The binder covered a largely hydrophobic surface of a heme NO-binding domain-containing protein from Halieaceae, formed by helices and strands and bordered by loops with polar and charged side chains. All structures and binding effects described here were predicted by a model, and none was measured in an experiment.

Target sequence: MYGIINSSFKKYIVEVYGDEQGAEISDSSGVKPEVFNEYRRHDDENTLALLKAAVEFTGETPDHHLRQFGRFWVRRVATNDFRGLIDSYGGDFVSLIQNLNSMHKEISGTFLDYSPPSFAIKELTESRYSVTYQSHRQGFTPFVLGILEELGDFYGLVTTIEAVETTLSDKGEKSVICIEIPKKVLEV

Starting binder sequence: SLSLKEQLQMIRFKMMMFMAFQFIADPGGDGGLSEEEEEKLDEAMMKLLEKYEELEEQYEEEKRKQQ

The two are predicted to dock like this:
């Protein structure tokens, strides 16, 4: 994984739990300082060690931390002016999710043998959607939930994740995420 | 059309979301990518960074001309 994942996870811990806990996560995980070099890739075991240390110090589950880290990634890492970005990207949540596949393919291209993660969104009713997430890696659906929740919040919508159905296989993980996206909240 | 500033924000978002997708999908060189495939992925990311830097330079040049 790129070191920006490791440094961002530490920043997430600092934001929620404070500087002392951020330092403790680094120390108790046993990772070397070089794994925080953002433009270099490091073994996944380093990232998992940081997650394990966070679970041990906070008492929260791995799924909890992955979900909160997904929210942090959108809020702090992927953008610093979300309104400007949303206006550029087509102005609504559904369009943004559709564009995530586009962005992934733009960067990875067709030269890789594996399928990148995919996001498909389908309207079930006027206010309900299903997002189908597929990936070769298992256990990261909570991170995707955090991303979707934070993106919804930035559109000023009360997005509610109503159901998650996950299927595991030798090809990875598939989750069908049912989301309620009500019409714009009215103030009276 | 998008301003240069908006184009820069767009590329940054793409790069950062791509890294999140690698976190989700890429098992870190042990799961599904050969060393050669990993290098090609790094090259693709470096090309996107170069494009970002070119646009950033154009933005700074336009900013100087408007002063």
């Amino acid at each position: 994984m790129y070191g920006i994942i490791n440094s961002s996870f530490k920043k997430y811990i600092v934001e929620v739990y404070g500087d002392e806990q951020g330092a403790e996560i680094s120390d108790s995980s046993g990772v070397k300082p070089e794994v925080f070099n953002e433009y270099r890739r490091h073994d996944d075991e380093n990232t998992l060690a940081l997650l394990k240390a966070a679970v041990e110090f906070t008492g929260e589950t791995p799924d909890h931390h992955l979900r909160q880290f997904g929210r942090f990634w959108v809020r702090r890492v992927a953008t610093n002016d979300f309104r400007g970005l949303i206006d550029s990207y087509g102005g609504d949540f559904v369009s943004l999710i559709q564009n995530l596949n586009s962005m992934h393919k733009e960067i990875s291209g067709t030269f890789l043998d594996y399928s990148p993660p995919s996001f498909a969104i389908k309207e079930l009713t006027e206010s309900r959607y299903s997002v189908t997430y597929q990936s070769h890696r298992q256990g990261f659906t909570p991170f995707v939930l955090g991303i979707l929740e934070e993106l919804g919040d930035f559109y000023g919508l009360v997005t509610t994740i109503e159901a998650v159905e996950t299927t595991l296989s030798d090809k990875g993980e598939k989750s069908v995420i049912c989301i309620e996206i009500p019409k714009k909240v009215l103030e009276v | 059309s998008l301003s240069l500033k908006e184009q820069l924000q767009m590329i940054r978002f793409k790069m950062m979301m791509f890294m999140a997708f690698q976190f989700i999908a890429d098992p870190g060189g042990d799961g599904g990518l050969s060393e050669e495939e990993e290098e090609k992925l790094d090259e693709a990311m470096m090309k996107l960074l170069e494009k970002y830097e070119e646009l950033e330079e154009q933005y700074e040049e336009e900013k100087r001309k408007q002063q």

The 67-residue minibinder met this surface with two helices and the loop between them. Each step applied one or more swaps to the working design, the best found up to that point, and was judged against it.

## Step 1: M10L, M17I and F21P

Three swaps were made in the binder's first helix. Met10 had rested against the target's Leu85, Ser88 and Tyr89, Met17 against Ala78 and Ile147, and Phe21 against Leu100, His104, Pro117 and Phe119. The variant was less likely to bind, by the model, and was dropped. It could not be placed reliably on the target. Proline lacks a backbone NH and may have disturbed the helix, but its effect could not be separated from the others.

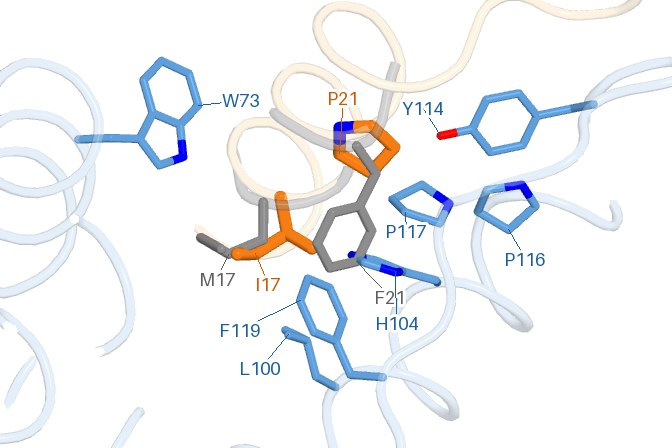
F21P and M17I near the target's Trp73, Leu100, His104 and Pro117, with old side chains in gray, new ones in orange and target residues in blue. Each close-up shows one of several predicted models, with close polar atoms joined by dashes; the description keeps to bonds found in a majority of the models.

## Step 2: F13I

F13I replaced a first-helix ring that lay among the target's Ala78, Leu85, Tyr89, Leu96 and Met103. The swap was predicted to weaken binding and was not kept. No dependable bound structure emerged. Isoleucine is hydrophobic too, but its shorter, branched side chain probably could not fill the same space.

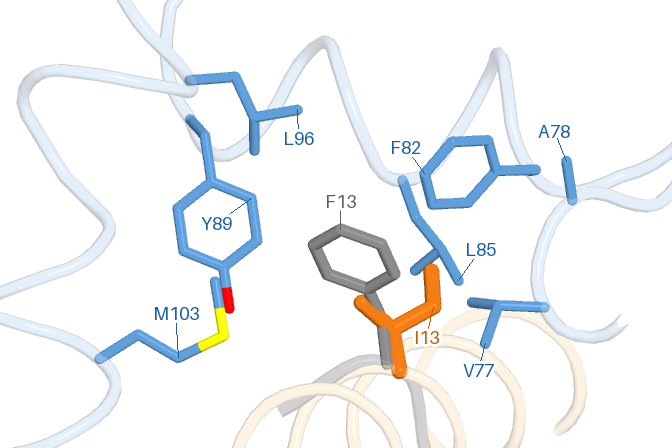
F13I with the target's Ala78, Leu85, Tyr89, Leu96 and Met103.

## Step 3: I24M

I24M altered a residue near the end of the first helix that touched the target's Tyr133 and Phe143 and hydrogen-bonded through its backbone to Ser135. The score was essentially unchanged, so isoleucine stayed. Methionine kept Phe143 and the backbone bond, while trading Tyr133 for Pro117 and Phe119. One set of hydrophobic contacts apparently substituted for another.

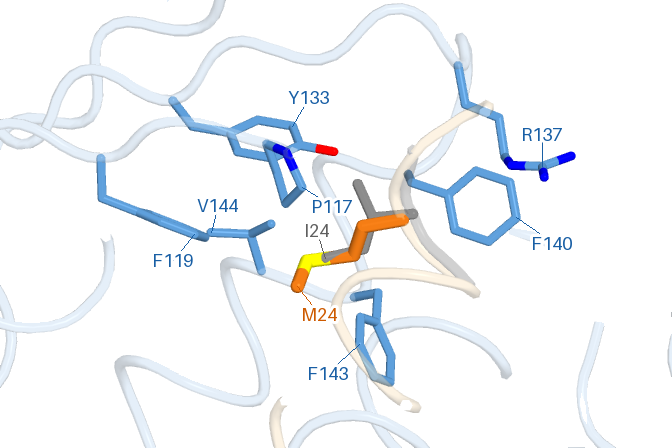
I24M with the target's Pro117, Phe119, Tyr133 and Phe143.

## Step 4: R12H, F21R and E37L

Before these swaps, the binder's Arg12 hydrogen-bonded to the backbone of the target's Val77, and Phe21 occupied the patch around Leu100 and Pro117. Glu37, in the second helix, touched the target's Leu112 and bonded to the backbone of Asp113, close to that residue's like charge. The modelled interface deteriorated sharply, and the set was discarded. The binder's position became uncertain. Putting a charge into the mostly nonpolar site of Phe21 was a plausible cause, though not an isolated one.

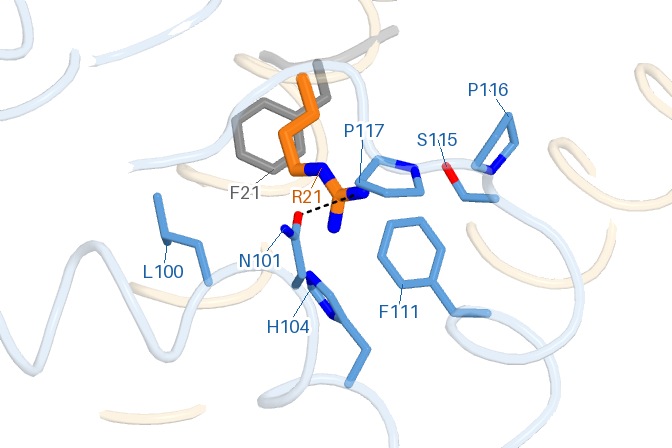
F21R with the target's Leu100, His104, Phe111 and Pro117.

## Step 5: A20L

A20L enlarged a small first-helix residue facing the target's Trp73 and Phe143. The modelled interface improved, and this variant became the working design. Leucine touched the same aromatic rings and probably filled the space between them more completely. Nearby contacts shifted as well: the binder's Lys14 gained a hydrogen bond to the target's Thr110, Phe13 reached Phe82, and Phe18 reached Tyr2, while Met19 left Trp73.

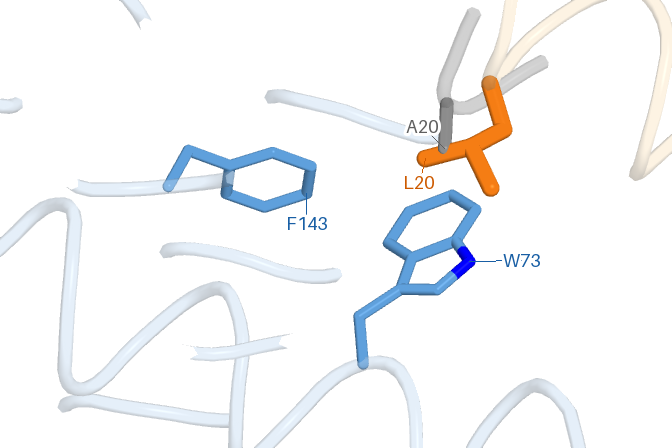
A20L with the target's Trp73 and Phe143.

## Step 6: Q9Y, F13L and L20M

In the first helix, Gln9 only grazed the target's Asp81, Phe82 and Leu85. Phe13 lay against Phe82 and Leu85, and Leu20 against Trp73 and Phe143. With all three replaced, the design was far inferior by the score and was set aside. The model found no trustworthy placement. Loss of the ring at position 13 may have contributed, as in step 2, but either other swap could also have mattered.

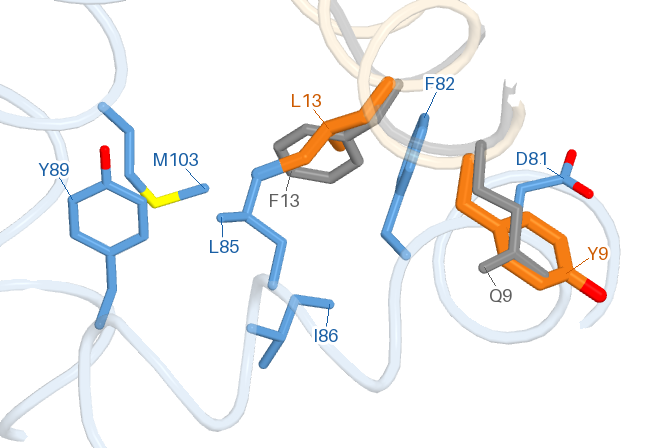
F13L and Q9Y with the target's Asp81, Phe82, Leu85 and Met103.

## Step 7: R12E

R12E reversed the charge of a binder residue that now formed a salt bridge with the target's Asp81 and leaned on Phe82. Predicted binding weakened, and arginine was retained. Glutamate still touched Phe82, but the salt bridge disappeared, as did the bond from the binder's Lys14 to the target's Thr110. Arginine may have helped to seat the helix beside this acidic loop.

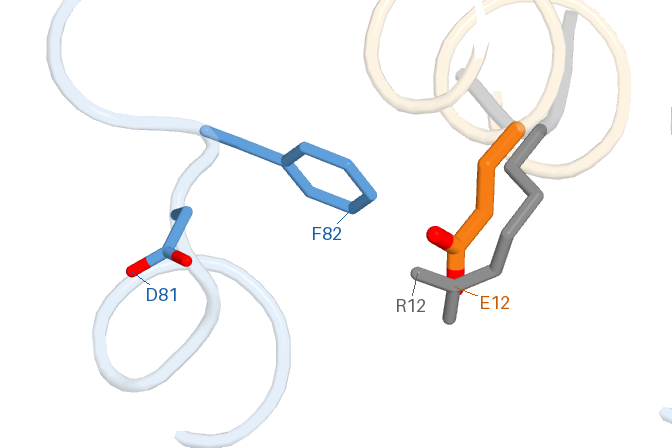
R12E with the target's Asp81 and Phe82.

## Step 8: K14M

K14M removed the charge from a first-helix lysine that touched and hydrogen-bonded to the target's Thr110. The model rated the variant much less likely to bind, and it went no further. Its bound arrangement was too uncertain to interpret. Methionine is similar in reach but has no amino group, so it presumably could not replace lysine's polar interactions near the target's Thr110 and Glu106.

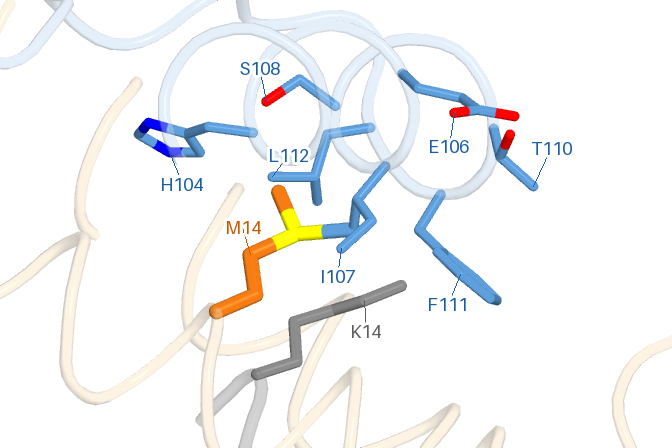
K14M with the target's Glu106, Ile107 and Thr110.

## Step 9: E38K

E38K reversed a charge in the second helix, where Glu38 lay along the target's Arg41 and formed a salt bridge with it. The swap was predicted to strengthen binding and joined the working design. Lysine remained against Arg41 without the salt bridge, and the binder's Met45 lost contact with the target's Tyr2. These contacts did not explain the gain.

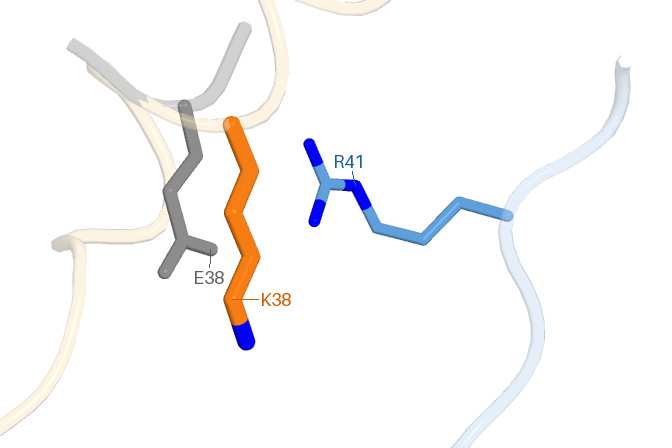
E38K with the target's Arg41.

## Step 10: L33M

L33M changed a residue in the binder's loop that made only glancing contact with the target's Arg41. The modelled interface held about steady, and leucine remained. Methionine was just as peripheral, which probably left it little opportunity to affect the interface.

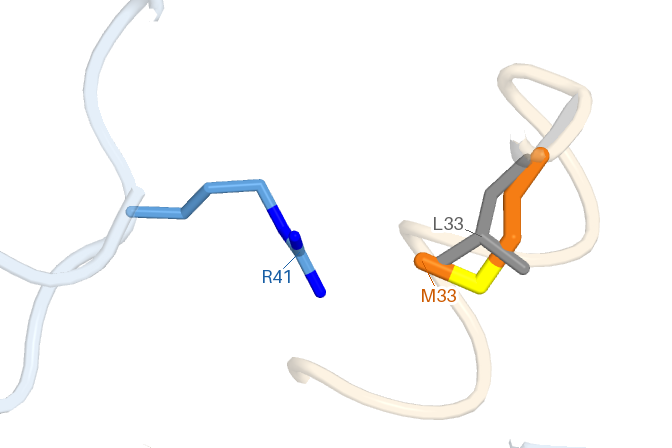
L33M with the target's Arg41.

## Step 11: R12L, F18Y and F21Y

At this stage the binder's Arg12 touched the target's Phe82. Phe18 sat among Tyr2, Ile107, Phe111 and Tyr114, and Phe21 met His104, Ile107 and Pro117. Together, the swaps were predicted to weaken binding greatly and were abandoned. No reliable complex was obtained. The added hydroxyls may have been poorly accommodated in hydrophobic surroundings, but losing arginine could equally have been responsible.

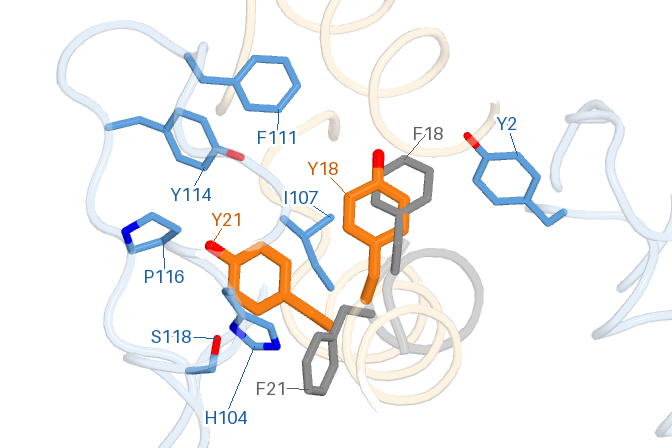
F21Y and F18Y with the target's Tyr2, His104, Ile107, Phe111 and Tyr114.

## Step 12: F21Y, A25V and D42E

The binder's Phe21 again started against the target's His104, Ile107 and Pro117, with Ala25 against Pro116 and Pro117. Asp42, in the second helix, made a hydrogen bond to the target's Tyr2 and a salt bridge with Arg41. This combination was inferior by the score and was not adopted.

Tyr21 bonded to the target's Ser118 but left Ile107 and Pro117, and Val25 exchanged the prolines for Ser118 and backbone bonds to Ser135 and His136. Glu42 kept the salt bridge but lost Tyr2. The binder's Lys14 also lost its bond to the target's Thr110, and Phe18 lost Phe111 and Tyr114. The new hydrogen bonds apparently did not compensate, though no single swap could be blamed.

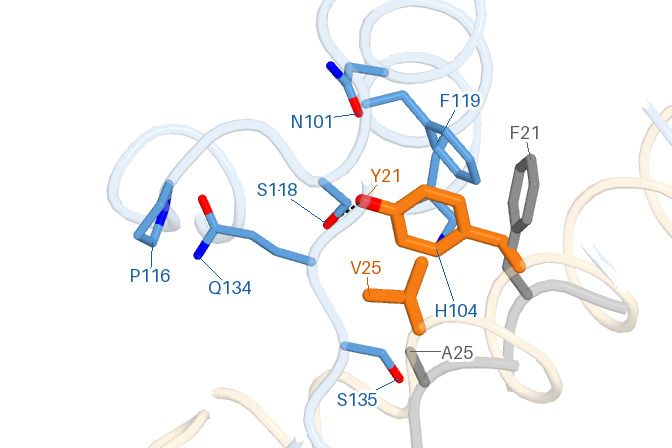
F21Y and A25V with the target's His104, Pro116, Ser118 and Ser135.

## Step 13: F23W

F23W enlarged a first-helix ring surrounded by the target's Met1, Ile5, Phe69, Phe140 and Phe143, at a position whose backbone bonded to Arg137. Predicted binding scarcely changed, so phenylalanine was kept. Tryptophan preserved all these contacts and added Thr47. The pocket seemed to have room for the larger ring without rewarding it.

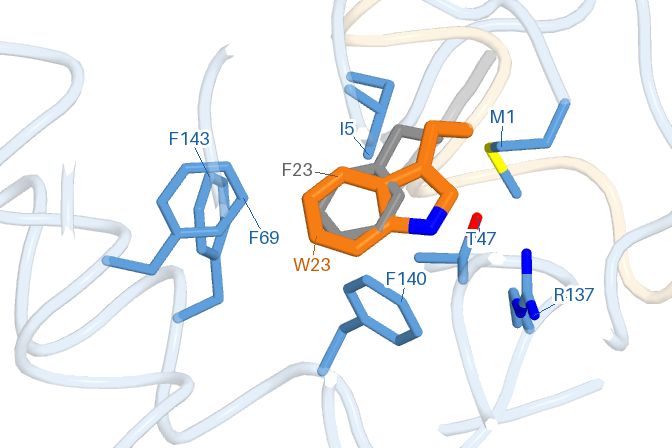
F23W with the target's Met1, Ile5, Thr47, Phe69, Phe140 and Phe143.

## Step 14: R12L

R12L was tested alone, replacing the arginine beside the target's Phe82. The modelled interface deteriorated markedly, and the working design stood. Leucine still touched Phe82, but the binder's Lys14 lost its bond to the target's Thr110, Phe18 left Tyr114, and Ala25 left Pro116.

Because uncharged leucine and acidic glutamate both fared poorly, charge repulsion alone could not account for this position. Both cost the Lys14 bond, suggesting that arginine helped to position the helix. This swap might also have been enough to explain step 11.

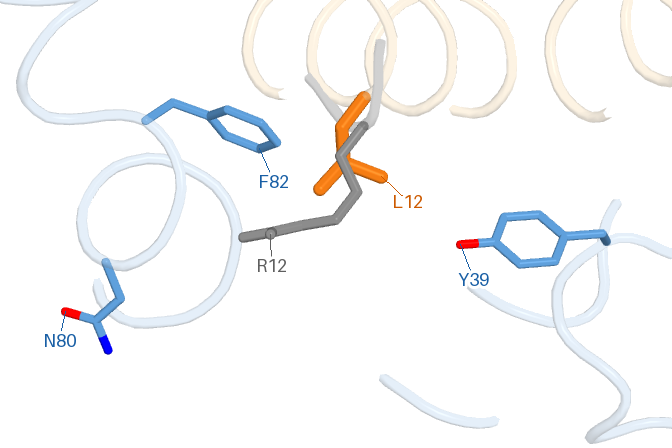
R12L with the target's Tyr39, Asn80 and Phe82.

## Step 15: I24F

I24F introduced a ring where isoleucine fitted against the target's Pro117, Tyr133 and Phe143, with a backbone bond to Ser135. The result was far less likely to bind, by the model, and was rejected. The binder could no longer be positioned with confidence. Since flexible methionine had been tolerated, the bulk and rigidity of phenylalanine probably exceeded what this site allowed.

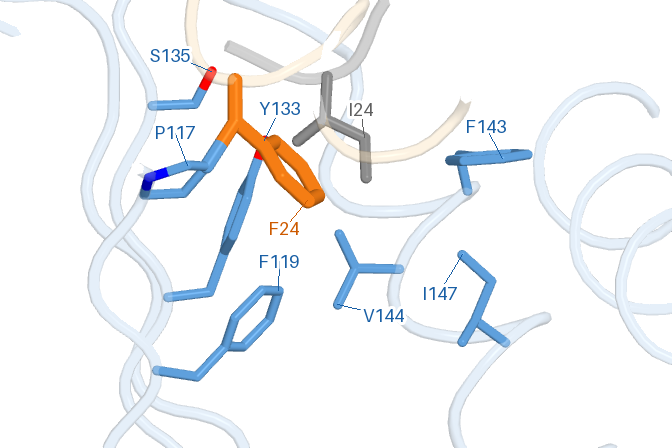
I24F with the target's Pro117, Phe119, Tyr133 and Phe143.

## Step 16: M16L, A25E and L41Q

In the first helix, Met16 touched the target's Ile4, Val77 and Phe82, and Ala25 touched Pro116 and Pro117. Leu41, in the second helix, lay against the target's Phe111 and Tyr114. The variant was superior by the score, and all three swaps were carried forward.

Glu25 kept both prolines and added hydrogen bonds to the target's Ser135 and His136, plus a backbone-to-backbone bond with Arg137. Gln41 exchanged its aromatic neighbours for a hydrogen bond to the target's Arg41, while Leu16 retained only Phe82. Better matching of the polar rim plausibly explained the gain, but the individual contributions were not separated.

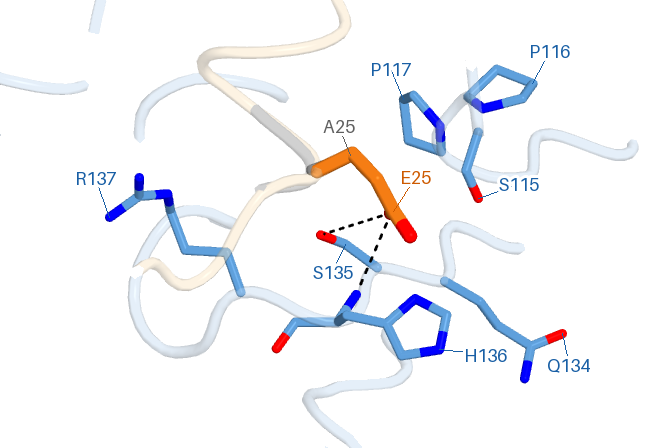
A25E with the target's Pro116, Pro117, Ser135, His136 and Arg137.

## The resulting design

The best design carried M16L, A20L, A25E, E38K and L41Q. It was far superior to the starting binder by the score, and its interface was predicted with confidence.

Final binder sequence: SLSLKEQLQMIRFKMLMFMLFQFIEDPGGDGGLSEEEKEKQDEAMMKLLEKYEELEEQYEEEKRKQQ

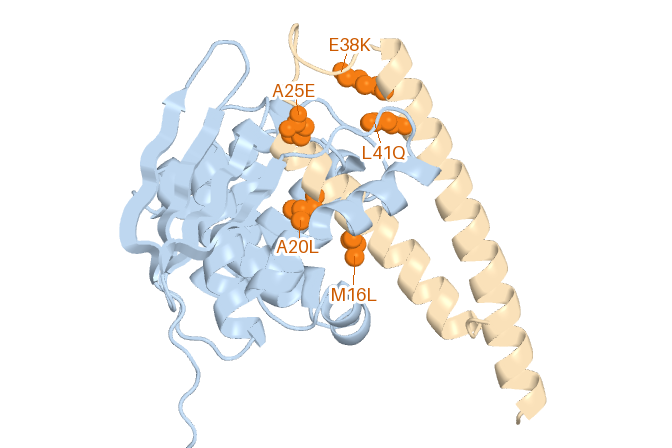
The whole final complex, with the target in pale blue, the binder in pale orange and side chains that differ from the start as orange spheres.

## What the predictions favored

The predictions favored a first helix with closely fitted hydrophobic side chains: Phe13 against the target's Phe82, Leu85 and Met103, and leucine over alanine at position 20 against Trp73 and Phe143. Binder position 23 accepted phenylalanine or tryptophan near the target's Phe69 and Phe140, and position 24 accepted isoleucine or methionine. The binder's Phe18 and Phe21 covered the target's Phe111, Tyr114 and Pro117, and every variant replacing them fared worse, though always with other swaps present.

Around this core, the model preferred the binder's Arg12 near the target's Asp81 and Phe82, Lys14 at Thr110, and lysine over glutamate at position 38. The binder's Asp42 linked the target's Tyr2 and Arg41. Glu25 and Gln41 supplied hydrogen bonds at the rim, but were supported only as a group with Leu16. The clearest changes to avoid, by these predictions, were isoleucine at binder position 13, phenylalanine at 24, and removing the positive charge at 12 or 14.